# Side-chain chemistry at the interface of a minibinder and a DUF4440 protein

A β-sheet surface that mixes aromatic, aliphatic and charged groups poses a chemical problem: a partner must cover the nonpolar atoms without stranding the polar ones away from water. The DUF4440 domain-containing protein of a Flavobacteriales bacterium presents such a site, here to a 66-residue minibinder. All structures and effects on binding described below come from computational prediction, not from measurement.

Target sequence: MRTRSTNPARFAMLLLLLTGCAGGEQDFKETGAYKGVQAAMAAQEAAWDRGDVRGFMAAYAEDACFITAKERTCGREEVTRRYLRSYPDQAAMGDLRFGIGEVLAVGADHAWCTGTWTLVRRADTLSGGFSLLWRKGPDGWLVLRDHTY

Starting binder sequence: MKTVKGIVKLPSGELVEAEVEVEEFDNSAVAHANVEDKDGRKYYAVFLLVLKDGEWKSANKIIKLR

Co-folded model of the target and the binder:
């Protein structure tokens, strides 16, 4: 006897509204998530500025994905290879600075971090934004999903 | 990751139907979409979604002109 499946509400239209509240400077920056993410991102800046792409990638989980408007690259080694192709020398790498905007604790083991990046090079200065999903594991805080724009 | 249809509100207030890429974790999700306004301008949108009372709600939203 074949059972018929009914999915009356499974495909409801997803309505996305911007409902952000301006957060005060609560204990936001004193959370373990904020401190762990900030420390990892500071280490990334230092590694990048000395030309150490693999050191920069130490902040990524092995199964992390790097996602832009155009493509998705998954796997820490594959993302590393993408960075090495895009930034083949110190002139291309320049000096990197992050501006952390918000860090939201998500459950006990995740954090959402938004902010800006600036890359200062001899020839130009580039900038953009990021939204990062972090997970706390035994080796510290690591990026799982990197949306860069 | 799955793709669902959604309505994205642009900075202008324009509502645009979009294909939204969603990945769930715990009672939350991360999502992104490429959208185009009525004038042909292209945007990249990224969301943090939380499940509250059986409904997905945006807890964080970034929309960038491409």
């Amino acid at each position: 006897m074949r059972t018929r499946s009914t999915n009356p509400a499974r495909f409801a239209m997803l309505l996305l509204l911007l409902t952000g509240c301006a957060g005060g400077e609560q204990d936001f920056k004193e959370t373990g998530a904020y401190k762990g993410v900030q420390a990892a991102m500071a280490a990334q800046e230092a590694a990048w500025d000395r030309g150490d792409v693999r050191g920069f990638m130490a902040a990524y989980a092995e199964d992390a994905c790097f996602i832009t408007a155009k493509e998705r690259t998954c796997g820490r080694e594959e993302v590393t290879r993408r960075y090495l192709r895009s930034y083949p020398d110190q002139a291309a790498m320049g000096d990197l600075r992050f501006g952390i905007g918000e860090v939201l604790a998500v459950g006990a083991d995740h954090a959402w971090c938004t902010g800006t990046w600036t890359l200062v090079r001899r020839a130009d200065t580039l900038s953009g934004g990021f939204s990062l999903l972090w997970r706390k594991g035994p080796d510290g805080w690591l990026v799982l999903r990197d949306h860069t724009y | 990751m799955k793709t669902v249809k959604g309505i994205v509100k642009l900075p202008s207030g324009e509502l645009v139907e979009a294909e939204v890429e969603v990945e769930e974790f715990d009672n939350s999700a991360v999502a992104h979409a490429n959208v185009e306004d009525k004038d042909g301008r292209k945007y990249y949108a990224v969301f943090l979604l939380v499940l509250k009372d059986g409904e997905w709600k945006s807890a964080n939203k970034i929309i960038k002109l491409r």

Changes are always made in the binder, and each candidate is compared with the current lead, initially the starting design.

## The sheet face and its charged border

The first candidate, Y44H, replaces a tyrosine that rests against target T68, A69 and Y149. Predicted affinity falls sharply. No reliable bound arrangement emerges, so one can only infer that the smaller, more polar imidazole covers this patch poorly.

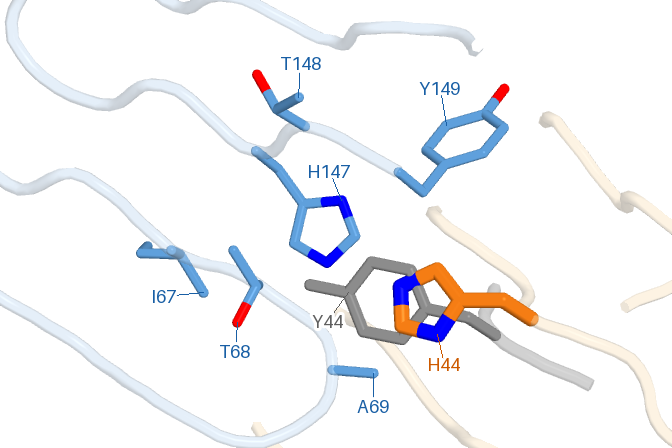
Y44H beside target I67, T68, A69, H147, T148 and Y149, with the old side chain in gray, the new in orange and target residues in blue. Throughout, dashed lines are the polar contacts of just the one model drawn; the text goes by what most predictions agree on, which may be fewer bonds.

E23L/F47W changes a glutamate salt-bridged to target R72 and R145, and a phenylalanine that grazes target W112. The pair is predicted to be severely damaging, and the binder cannot be placed with confidence. Lost charge pairing, the bulk of the indole, or both could be responsible.

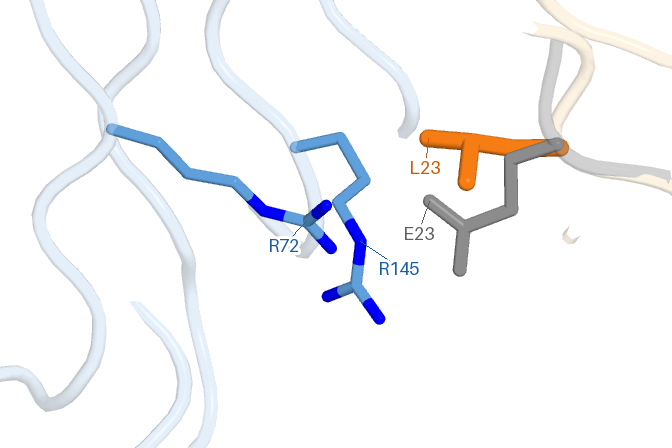
E23L with target R72 and R145.

K5R/Y44F alters a lysine in marginal contact with target L14 and removes the hydroxyl from the ring lying on target T68, A69 and Y149. Predicted binding is improved, and this becomes the current lead. Binder F44 retains the tyrosine's partners, while R5 forms a backbone hydrogen bond with target L16. A less polar ring or better strand pairing may explain the gain, but the two changes cannot be separated.

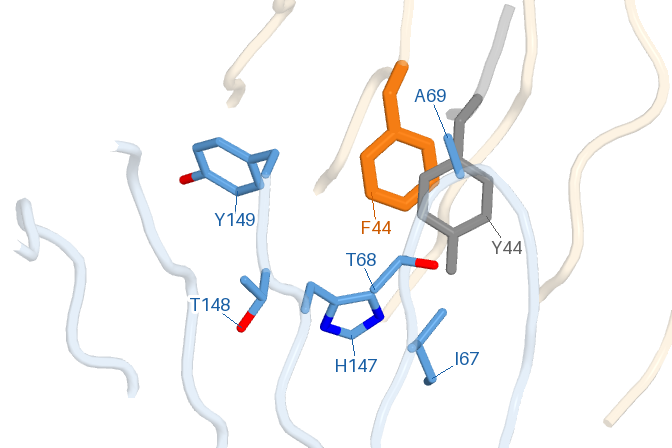
Y44F among target I67, T68, A69, H147, T148 and Y149.

R5E/F44H reverses the charge of the residue paired with target L16 and puts histidine in place of the ring against target T68, A69 and Y149. Predicted binding is greatly reduced, with no dependable model of the complex. The earlier histidine result suggests that F44H could suffice, leaving the effect of R5E unknown.

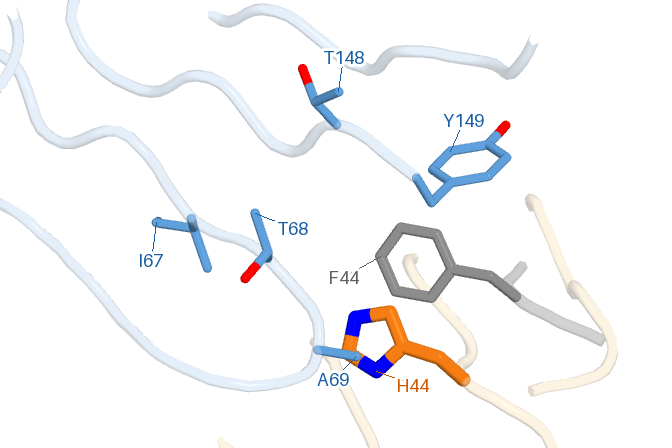
F44H near target I67, T68, A69, T148 and Y149.

In L48K, lysine replaces a leucine packed against target W112. Predicted affinity drops steeply, and the binder's placement is again uncertain. A likely reason is the cost of removing water from a charged amine at a nonpolar contact.

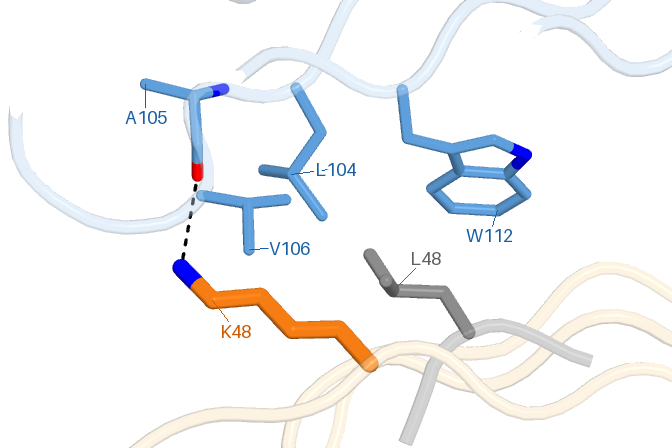
L48K with target L104, A105, V106 and W112.

## Loop contacts and the periphery

L51M changes a leucine that has no persistent target contact in the current lead. It is predicted to be tolerated but is not carried forward. Methionine likewise finds no partner, which probably explains the neutrality, although binder L15 loses its packing against target T19.

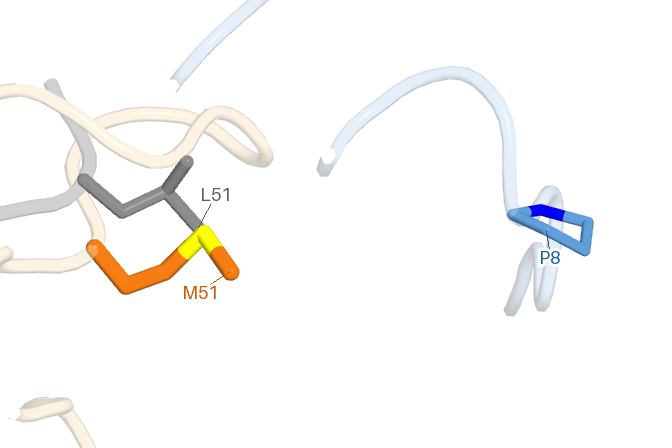
L51M and target P8.

G6Q/F25L alters a glycine that brushes target L15 and L16, and a loop phenylalanine lying on target V106, H110 and L133. Predicted binding is reduced. Binder L25 meets target L133 and R145, while Q6 only skims target M13. The binder shifts, losing the backbone bond from its R5 to target L16. Either a smaller loop residue or a new side chain on the first strand might cause the displacement.

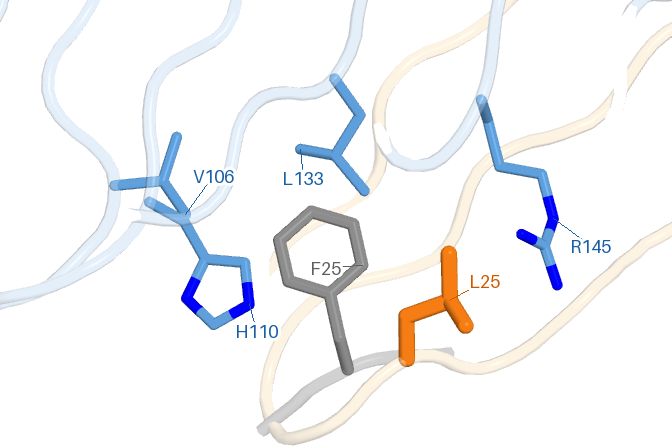
F25L beside target V106, H110, L133 and R145.

N34G removes a side chain that touches target A69 and hydrogen-bonds to its backbone. The change is predicted to be highly damaging. Glycine makes no lasting contact, so the missing bond is a plausible cause, perhaps compounded by glycine's poor support for a β-strand.

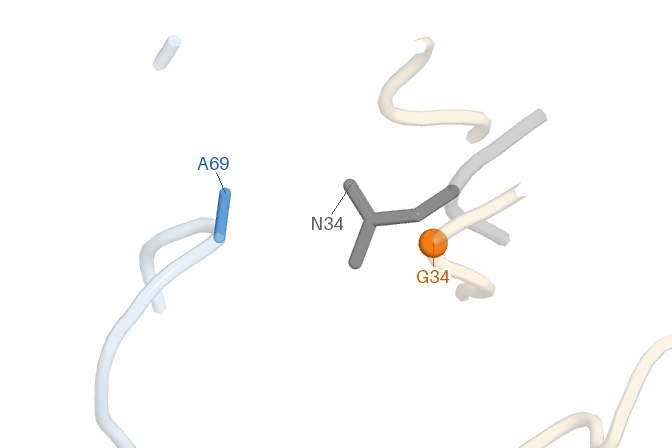
N34G next to target A69.

N27S shortens a loop residue with no regular partner on the target. Predicted binding is essentially unchanged, and the current lead stands. Serine is equally unengaged. Elsewhere, the contacts of binder V8 with target L18 and binder S58 with target A22 disappear without evident cost.

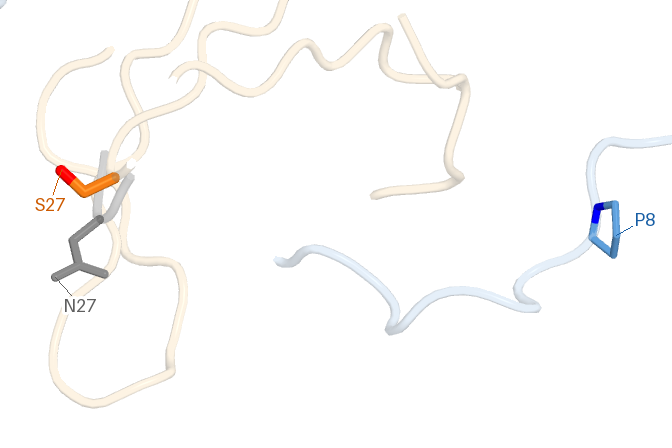
N27S and target P8.

## The central strands

V30L/I62L changes a valine touching target W112, L133 and H147, and an isoleucine against target Y149. Predicted affinity falls. Binder L30 exchanges target H147 for R145, while L62 adds packing on target T114 and a hydrogen bond from its backbone to target Y149. Contacts are both gained and lost nearby and do not clearly explain the result. The original β-branched residues may simply suit these strands better.

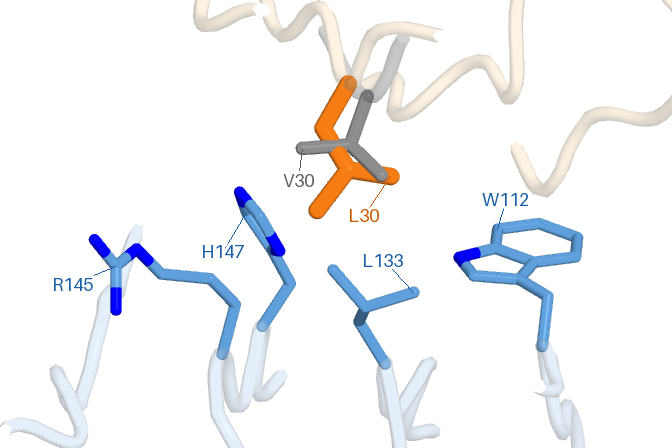
V30L among target W112, L133, R145 and H147.

F44W enlarges the ring that meets target T68, A69 and Y149. Predicted binding is strongly reduced. Tryptophan keeps those partners and reaches target I67, but binder H32 loses that same residue, and binder N60 loses its hydrogen bond to target W112. The indole appears to gain contact at its neighbours' expense.

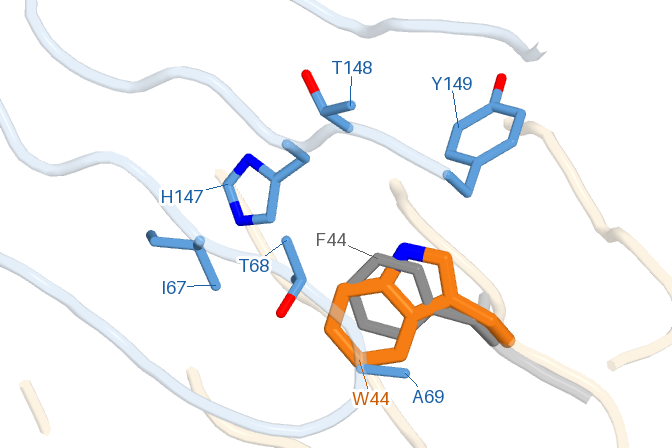
F44W with target I67, T68, A69, H147, T148 and Y149.

## The target's N-terminal segment and the flanks of its sheet

V8K introduces a charge where valine lies against target L18. A large fall in predicted affinity follows. Lysine scarcely reaches that leucine, and binder V4, R5 and I7 lose contacts with target L15 or L16. This suggests that nonpolar packing here helps hold the first strand along the target's leucine-rich segment.

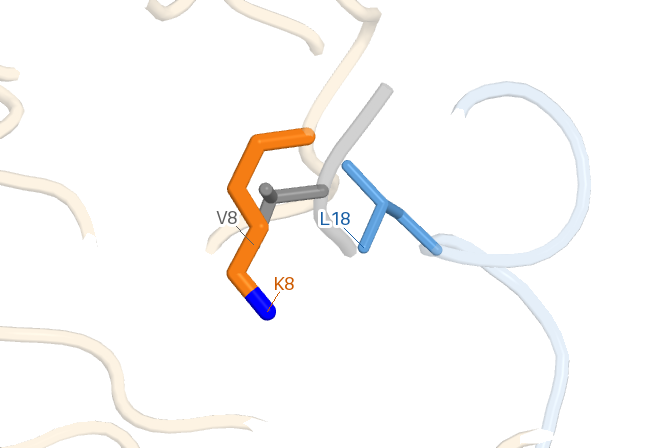
V8K beside target L18.

S28F puts an aromatic ring in place of a serine that only grazes target V106. The change is predicted to be advantageous and joins K5R/Y44F in the current lead. Binder F28 spreads across target V106, G107, H110 and L133. Covering this largely nonpolar patch apparently outweighs the loss of the salt bridge between binder E23 and target R72.

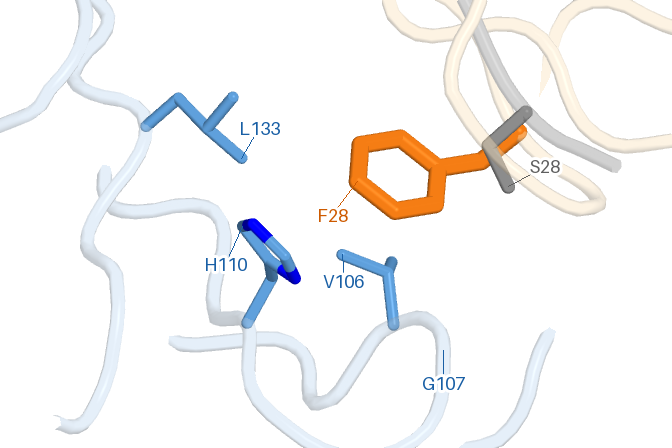
S28F with target V106, G107, H110 and L133.

E17N neutralizes a glutamate in glancing contact with target L15. Predicted affinity holds about level, and the change is not retained. Asparagine has no consistent target contact, suggesting that this position contributes little.

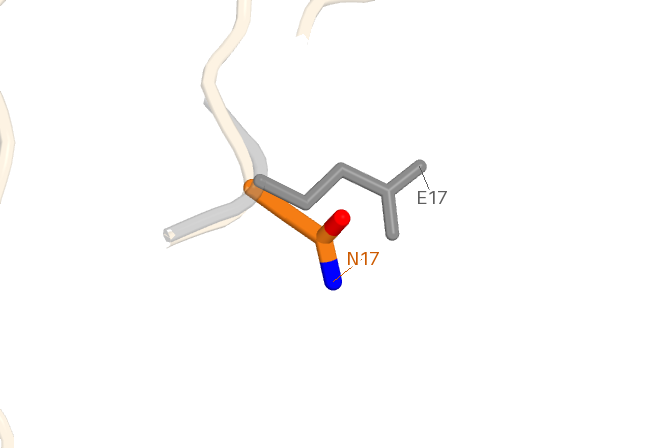
E17N, with the old binder overlaid on the new pose and no target residue close enough to draw.

V8A/F25T trims the valine on target L18 and the phenylalanine that now rests on target L133 and L144. Together they are predicted to be damaging. Neither new residue keeps a stable contact, the binder moves, and its R5 loses the backbone bond to target L16. Reduced nonpolar coverage is the likely cause, though each position's share is unresolved.

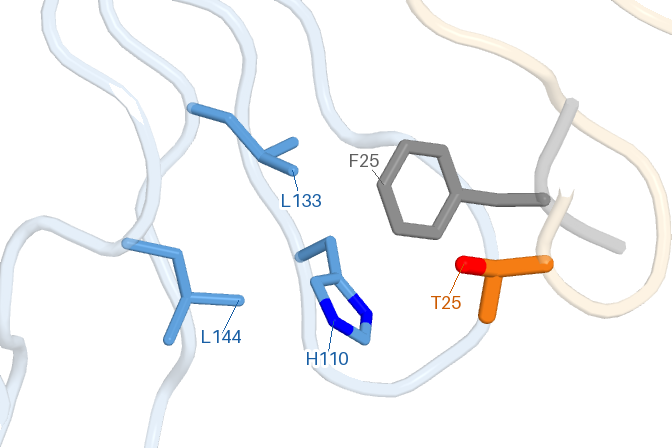
F25T near target H110, L133 and L144.

F44L/W56Y replaces the ring against target T68, A69 and Y149, along with a tryptophan on target F11. Predicted binding is much reduced. Binder Y56 still meets target F11, but L44 retains only target Y149 and the binder is displaced. This fits a preference for a six-membered aromatic ring at position 44, although W56Y may contribute.

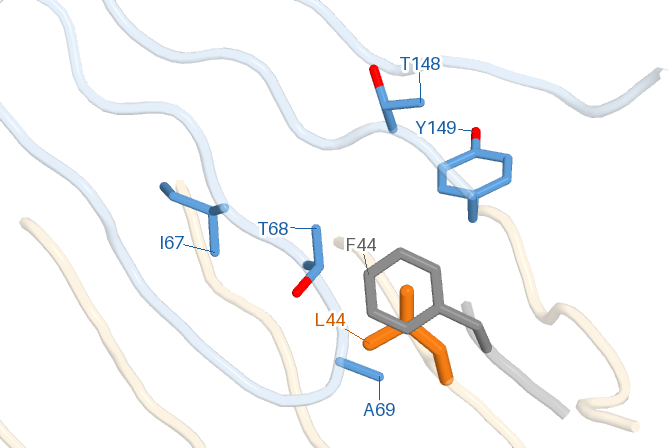
F44L among target I67, T68, A69, T148 and Y149.

F28I substitutes a branched aliphatic group for the ring covering target V106, G107, H110 and L133. It is predicted to be tolerated, with no clear gain, so F28 stays. Isoleucine keeps target V106 and H110, and binder E23 regains its salt bridge to target R72. Nonpolar bulk thus seems to matter more here than aromaticity.

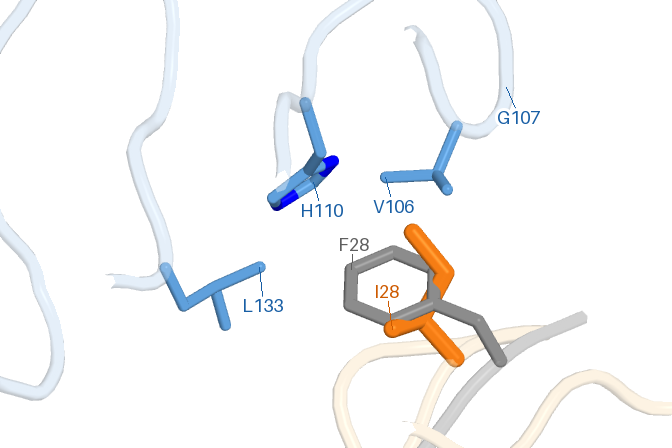
F28I with target V106, G107, H110 and L133.

## The interface as a whole

The best design carries K5R/S28F/Y44F. Its interface is modelled with confidence, and its predicted binding is greatly improved over the start.

Final binder sequence: MKTVRGIVKLPSGELVEAEVEVEEFDNFAVAHANVEDKDGRKYFAVFLLVLKDGEWKSANKIIKLR

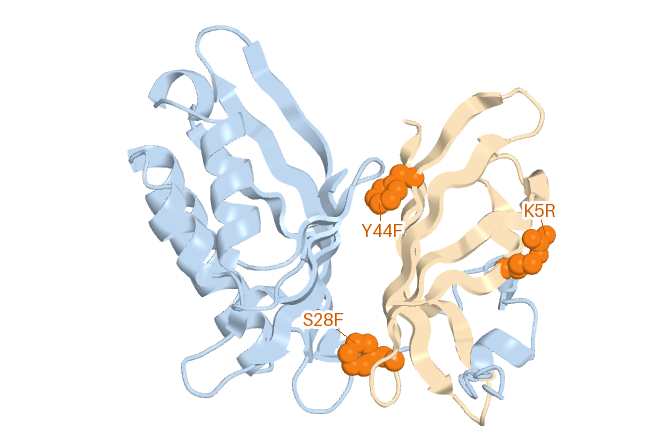
The final complex, with the target in pale blue, the binder in pale orange and side chains that differ from the start as orange spheres.

The predictions favor a binder with well-fitted nonpolar side chains across the target's sheet. At binder position 44 they favor phenylalanine against target T68, A69 and Y149, although its advantage over tyrosine appears only alongside K5R. Position 28 is best served by a substantial hydrophobic group, phenylalanine or isoleucine, over target V106 and H110. Binder L48 on target W112 and binder V8 on target L18 should stay nonpolar, with the first strand paired to the target's leucine-rich segment and binder N34 bonded to the backbone of target A69.

Evidence from paired changes more tentatively supports keeping binder E23, F25, V30 and I62. The predictions disfavor lysine at 8 or 48, glycine at 34, and histidine, tryptophan or probably leucine at 44, while the modest substitutions tried at 17, 27 and 51 make little difference.